A nanobody against an Atribacterota S1 motif domain-containing protein

The starting design was a nanobody (VHH) set against the loops and strands of an S1 motif domain-containing protein from Atribacterota.

Target sequence, possibly one domain of the protein: MLKKKAVVKYQNGDIIKGWVEEFKPERESFSLFPLIEYSEEERIEIKFFSLKAVFFVKDFIGDKDYKKVRTFNVDLKITPSQRKLIINFLDGEHLYGTSHSYGRYKIGFFVYPVDSKDNSERIFVVHKAIASVRLMKIEI

Starting design: QLQLVESGGGLVQAGGSMRLSCAASGSISDFIMGWHRQAPGKQRELVAAIFSGLPLYDDSVKGRFTISRDNTKNTVYLQMNSLKVEDTAVYYCARLSSSSFYAEYWGQGTQVTVSS

This is the structural model for those sequences.
């Protein structure tokens, strides 16, 4: 059974960690199995409209001392379908990443961190939590 | 057969403002709409896009340009403030692919000329 580790952040600052089997942003909600001492017997329903973002992570305990890359000045190879974006959240957080799904889902879109060593493999950001988005030019 | 018709271009002094409009012949509510520009001797570039109420902007126009849309009128707008000579270009309205930011439909363009 393919379960994905997720950290769910709410617009109010609340955080829930757990496993997600099915994540369909065209729906109003998804199910999460909370991280409670490795219990998977309880699931909760999480509504997209209350969220800031869903971080699909390598580990639930990330490296707090890791300094994230916040530039596009490395020799990053991207495809023509990907765009370099800077996401500025209403809470003041910034996210640097690429996306090719900006126009796919009405509630939000996926962002892939520019740093492959980031604990997050991909991040679903919710439109309502975003203050601004900047599009950086593609330079080959 | 979507038709896009731009209007509102012309001559303006540096530091001035201008509003472009793009009338669509059909519904635009479920689509990414964008403004591109092409300066003399340069490639056409995306300067702003909007989808589902969330705009995005090229870094060169951030804080100066505002994209908006009125779905009941099937119209997209580009408000351009604090214009610079470097903003001189033909501006094109476009409907973009949902997966790639590539234009699937283009308008015919409207000239914007910023004089010093």
């Amino acid at each position: 059974m393919l379960k994905k580790k997720a950290v769910v952040k709410y617009q109010n600052g609340d955080i829930i960690k757990g496993w997600v089997e099915e994540f369909k942003p065209e729906r109003e909600s998804f199910s999460l199995f909370p991280l409670i001492e490795y219990s998977e017997e309880e699931r909760i329903e999480i509504k997209f409209f209350s969220l800031k973002a869903v971080f699909f992570v390598k580990d639930f305990i990330g490296d707090k001392d890791y300094k994230k890359v916040r530039t596009f000045n490395v020799d990053l190879k991207i495809t023509p379908s990907q765009r370099k974006l800077i996401i500025n959240f209403l809470d003041g957080e910034h996210l640097y990443g690429t996306s090719h799904s900006y126009g796919r889902y009405k509630i939000g879109f996926f962002v892939y961190p520019v740093d492959s060593k980031d604990n997050s493999e991909r991040i679903f950001v919710v439109h309502k939590a975003i203050a601004s988005v900047r599009l950086m030019k593609i330079e080959i | 057969q979507l038709q896009l018709v731009e209007s509102g271009g012309g001559l303006v002094q540096a530091g001035g403002s201008m509003r472009l409009s793009c009338a669509a012949s059909g519904s635009i509510s479920d689509f990414i709409m964008g403004w591109h520009r092409q300066a003399p001797g340069k490639q056409r570039e995306l300067v702003a896009a909007i989808f589902s109420g969330l705009p995005l902007y090229d870094d060169s126009v951030k804080g100066r340009f505002t994209i908006s849309r009125d779905n009941t009128k099937n119209t997209v707008y580009l408000q351009m403030n604090s214009l610079k000579v470097e903003d001189t270009a033909v501006y094109y309205c476009a409907r973009l692919s949902s997966s790639s930011f590539y234009a699937e439909y283009w308008g015919q363009g409207t000239q914007v000329t910023v004089s010093s």

Numbering runs sequentially along each chain and follows no antibody scheme. All structures and changes in binding were computed, and none was measured.

The binder's CDR2 lay across target Y102, with F51, L54 and L56 against that residue, while binder Y57 paired backbones with target V133 and L135. Binder D30, E45 and D59 formed salt bridges with target K106, K137 and R134, respectively. CDR3 reached target P80, S81 and R83. Each step mutated the working design, the best one so far.

Step 1. The mutation was S to N at position 99 in CDR3, where serine grazed target S81 and H100. It was predicted to be harmless, without benefit, and was not kept. Asparagine hydrogen-bonded to target R104, and binder F51 gained contact with target H127. The new bond may have been worth little more than one to water.

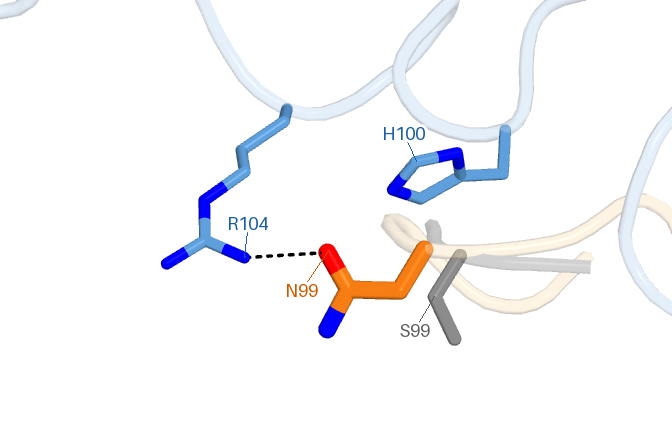
S to N at position 99, with the old side chain gray, the new one orange, and target H100 and R104 blue. Here and below, any dashes link polar atoms that lie close in one sampled model; only those that persist from model to model count as bonds in the text.

Step 2. D to E at position 30 was combined with F to D at position 101. Binder D30 had a salt bridge to target K106, and F101 rested against target R83 and Y102. The pair came out far behind in the prediction and was dropped. No reliable binding arrangement emerged. Replacing an aromatic ring with a charge may have been costly, but neither mutation was isolated.

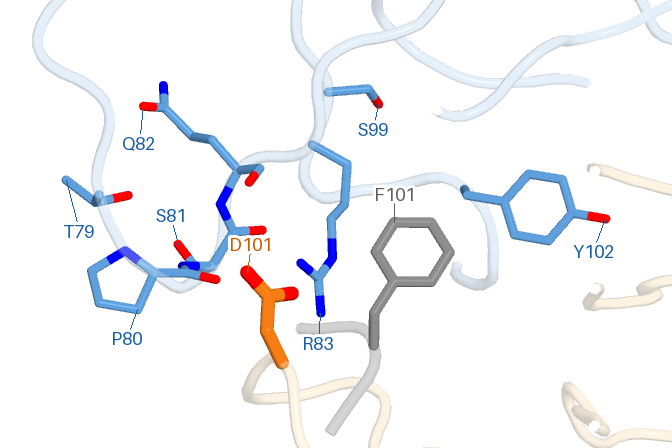
F to D at position 101, overlaid on the earlier pose, near target P80, S81, R83 and Y102.

Step 3. I to V at position 32 shortened a CDR1 side chain that touched target Y102 and G103. This came out ahead in the prediction and became the working design. Valine touched the same residues, so the contacts did not explain the gain.

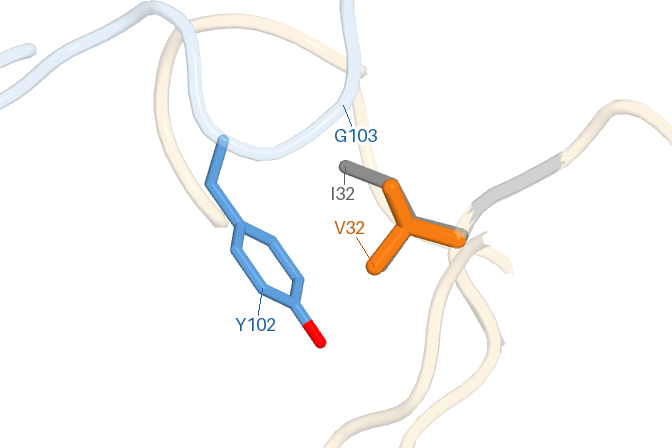
I to V at position 32, beside target Y102 and G103.

Step 4. A to K at position 49 replaced a CDR2 alanine in faint contact with target Y102. Predicted to be very harmful, it was discarded. The binder could no longer be placed with confidence, probably because a long, charged side chain did not fit there.

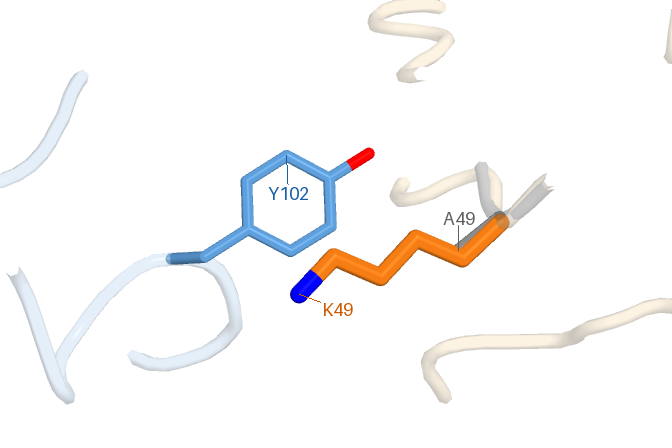
A to K at position 49, overlaid on the earlier pose, with target Y102.

Step 5. D to I at position 58 removed an acid that only brushed target L135 and K137. The variant fell far behind in the prediction and was set aside. Isoleucine packed against target L135, and binder F51 against target H127. Those gains did not explain the loss, though a negative charge near target K137 may have mattered.

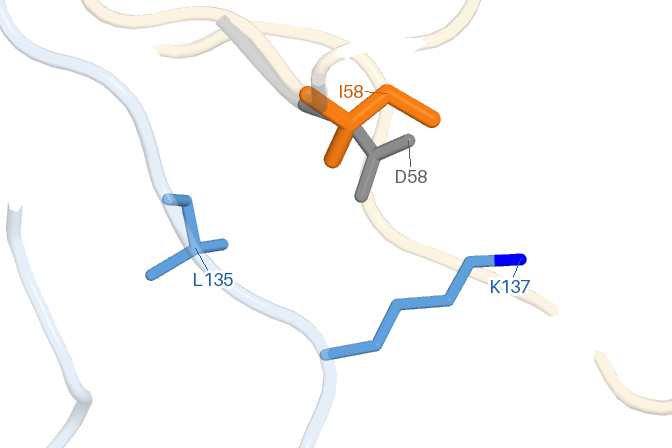
D to I at position 58, with target L135 and K137.

Step 6. F to Y at position 51 came with L to I at position 56. Binder F51 lay against target Y102, G103, Y105 and K106, and binder L56 against target Y102, V133 and L135. The prediction was about level, and the working design stayed. Tyrosine lost packing with target K106 but hydrogen-bonded to the G103 backbone. Isoleucine kept leucine's partners, and binder K62 gained a hydrogen bond to target S132. Gains and losses may have balanced.

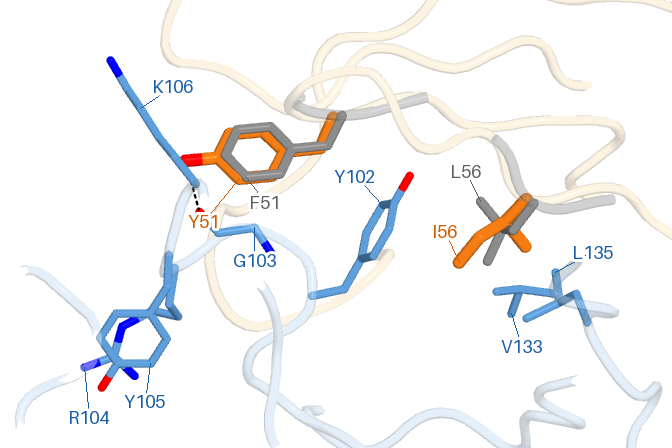
F to Y at position 51 and L to I at position 56, among target Y102, G103, K106, V133 and L135.

Step 7. L to K at position 54 changed a CDR2 residue nestled among target Y102, F109, H127, I130 and V133. It was predicted to be strongly harmful and was rejected. No dependable pose was found. This largely hydrophobic pocket probably could not compensate a charge for the loss of surrounding water.

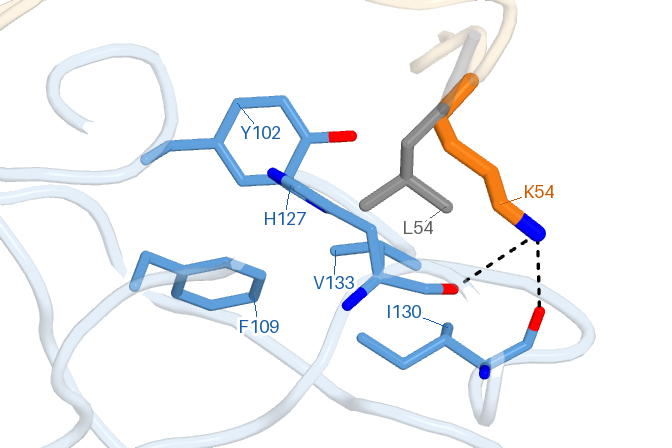
L to K at position 54, with target Y102, F109, H127, I130 and V133.

Step 8. S to Y at position 99 replaced the serine that skimmed target S81 and H100. The mutation was predicted to be neutral and was not retained. Tyrosine leaned on target R104, but as in step 1, reaching that arginine apparently added little by itself.

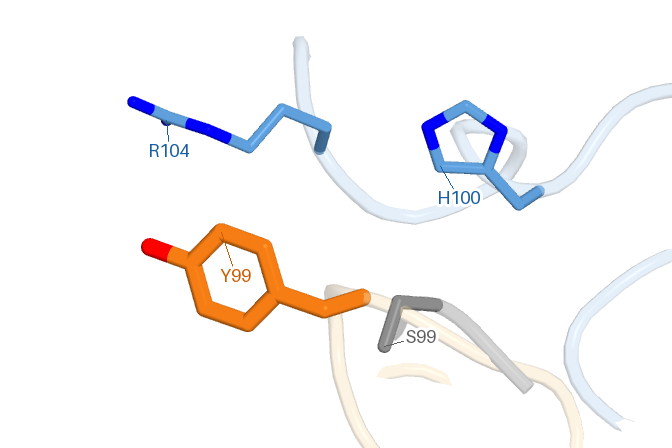
S to Y at position 99, near target H100 and R104.

Step 9. S to Y at position 98 enlarged a CDR3 residue in light contact with target H100, S101, G103 and R104. It came out behind in the prediction and was dropped. Tyrosine packed against target G103 and R104 and shared a backbone hydrogen bond with G103. The added contacts did not account for the loss; perhaps the bulky ring strained the loop.

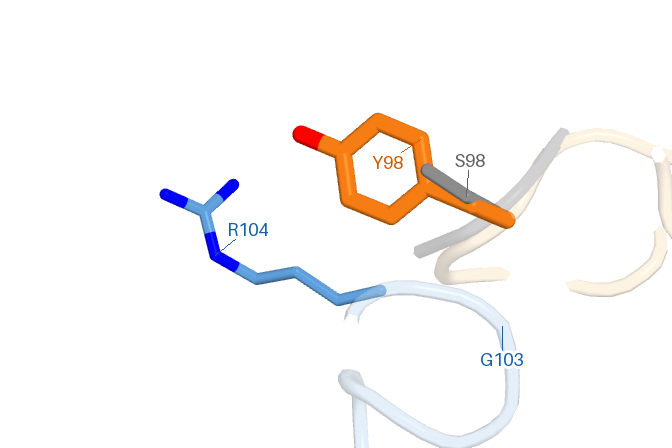
S to Y at position 98, beside target G103 and R104.

Step 10. S to P at position 98 was paired with S to N at position 99. The former serine sat loosely by target H100, S101, G103 and R104, the latter by target S81 and H100. Together they were predicted to be helpful, and both entered the working design. The backbone of binder P98 hydrogen-bonded to target S101 and R104, and binder N99 also bonded to R104. The backbones of binder A49 and I50 gained bonds to target Y102, while binder S52 and S100 lost packing with target K106 and S81, respectively. Proline may have stiffened CDR3 in a useful shape, but it was not tried alone, so the gain belonged to the pair.

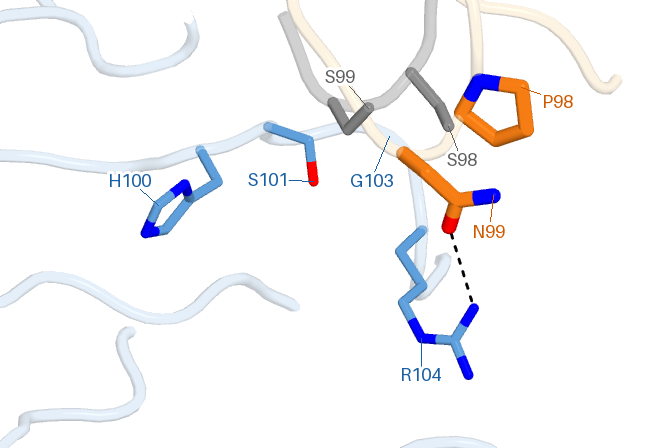
S to P at position 98 and S to N at position 99, with target H100, S101, G103 and R104.

Step 11. P to T at position 98 accompanied F to E at position 101. The proline had bonded to target S101 and R104, and the phenylalanine had covered target R83, H100, S101 and Y102. The prediction put the variant far behind, and it was discarded. Threonine kept only the backbone bond to target R104, glutamate found no lasting partner, and binder A49 and I50 lost hold of target Y102. As in step 2, losing the ring was a plausible but unproven cause.

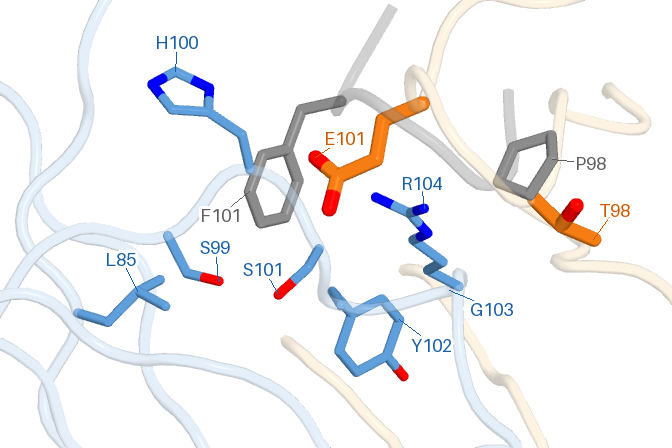
P to T at position 98 and F to E at position 101, near target H100, S101, Y102 and R104.

Step 12. F to W at position 101 enlarged the ring lying against target R83, H100, S101 and Y102. This was predicted to be harmless but no better, so phenylalanine stayed. Tryptophan also reached target L85 and S99, hydrogen-bonding to the latter's backbone. Binder A49 and I50 lost their contacts with target Y102, possibly cancelling the gain.

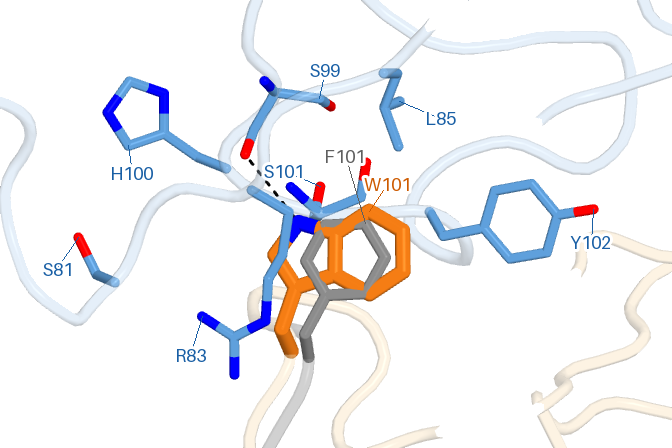
F to W at position 101, among target R83, L85, S99 and Y102.

Step 13. A to W at position 49 was joined by D to I at position 58. Alanine by then packed against target Y102 and bonded to it through its backbone, while aspartate formed a salt bridge with target K137. The combination was predicted to be very harmful and was rejected. Tryptophan met target L135 instead, isoleucine had no stable contact, and binder I50, F51 and L56 lost interactions with target Y102. Crowding seemed likely, although the mutation at 58 had been very costly alone in step 5.

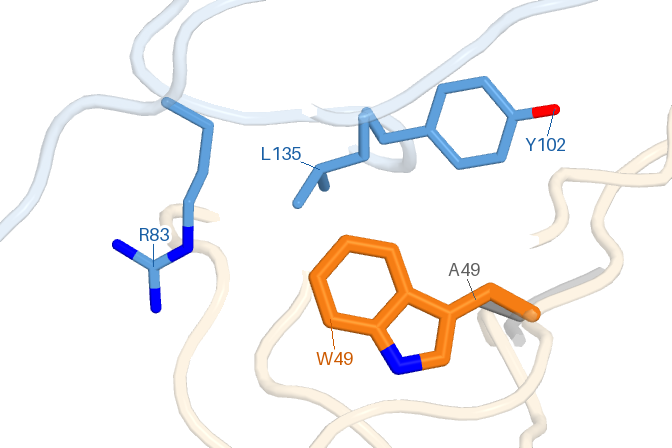
A to W at position 49, with target R83, Y102 and L135.

Step 14. L to V at position 54 trimmed a side chain then touching target H127, I130 and V133. The variant came out ahead in the prediction and was carried forward. Valine kept the backbone bond to target Y102 and packed against Y102, H127 and I130. Binder S52 newly met target H127, and binder P55 met target S132, suggesting that a smaller hydrophobic residue let CDR2 settle closer.

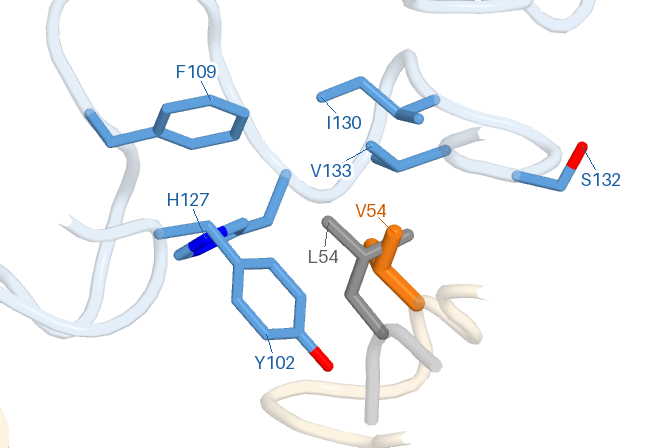
L to V at position 54, among target Y102, H127, I130, S132 and V133.

Step 15. Y to F at position 57 removed the hydroxyl from a residue whose backbone paired with target V133 and L135. The prediction was essentially unchanged, and tyrosine stayed. The pairing persisted, presumably because it needed only main-chain atoms.

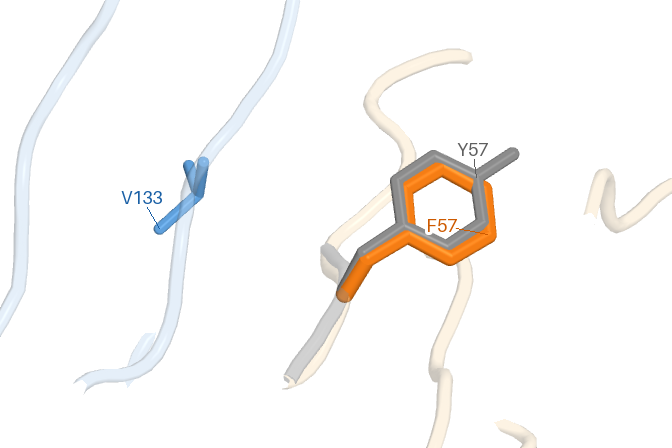
Y to F at position 57, beside target V133.

The best design carried I to V at position 32, L to V at position 54, S to P at position 98 and S to N at position 99. It came out far ahead of the start in the prediction, with a confidently modelled interface.

Final design: QLQLVESGGGLVQAGGSMRLSCAASGSISDFVMGWHRQAPGKQRELVAAIFSGVPLYDDSVKGRFTISRDNTKNTVYLQMNSLKVEDTAVYYCARLSPNSFYAEYWGQGTQVTVSS

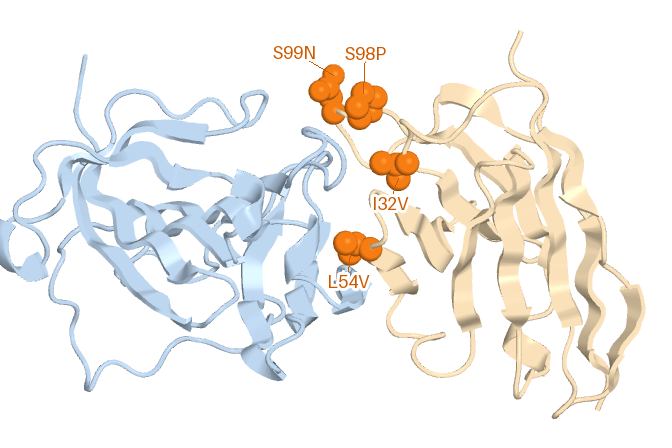
The final complex, with the target pale blue, the binder pale orange and side chains that differ from the start as orange spheres.

The predictions favored a binder that surrounded target Y102 and paired backbones with the strand holding target V133 and L135. On the binder, that meant valine at 32 and 54, a small alanine at 49, an aromatic ring at 51 and an aliphatic side chain at 56. Tyrosine and phenylalanine served about equally at 57. In CDR3, the predictions favored P98 together with N99, and an aromatic residue at 101. Acids at binder 30, 45, 58 and 59 complemented target K106, K137 and R134, though only 58 was tested alone.

The changes to avoid, by prediction, were lysine at binder 49 or 54, isoleucine at 58, tyrosine at 98 and the combinations that put an acid at 101. Extra contacts from larger side chains did not improve predicted binding, while slightly smaller hydrophobic residues around target Y102 did.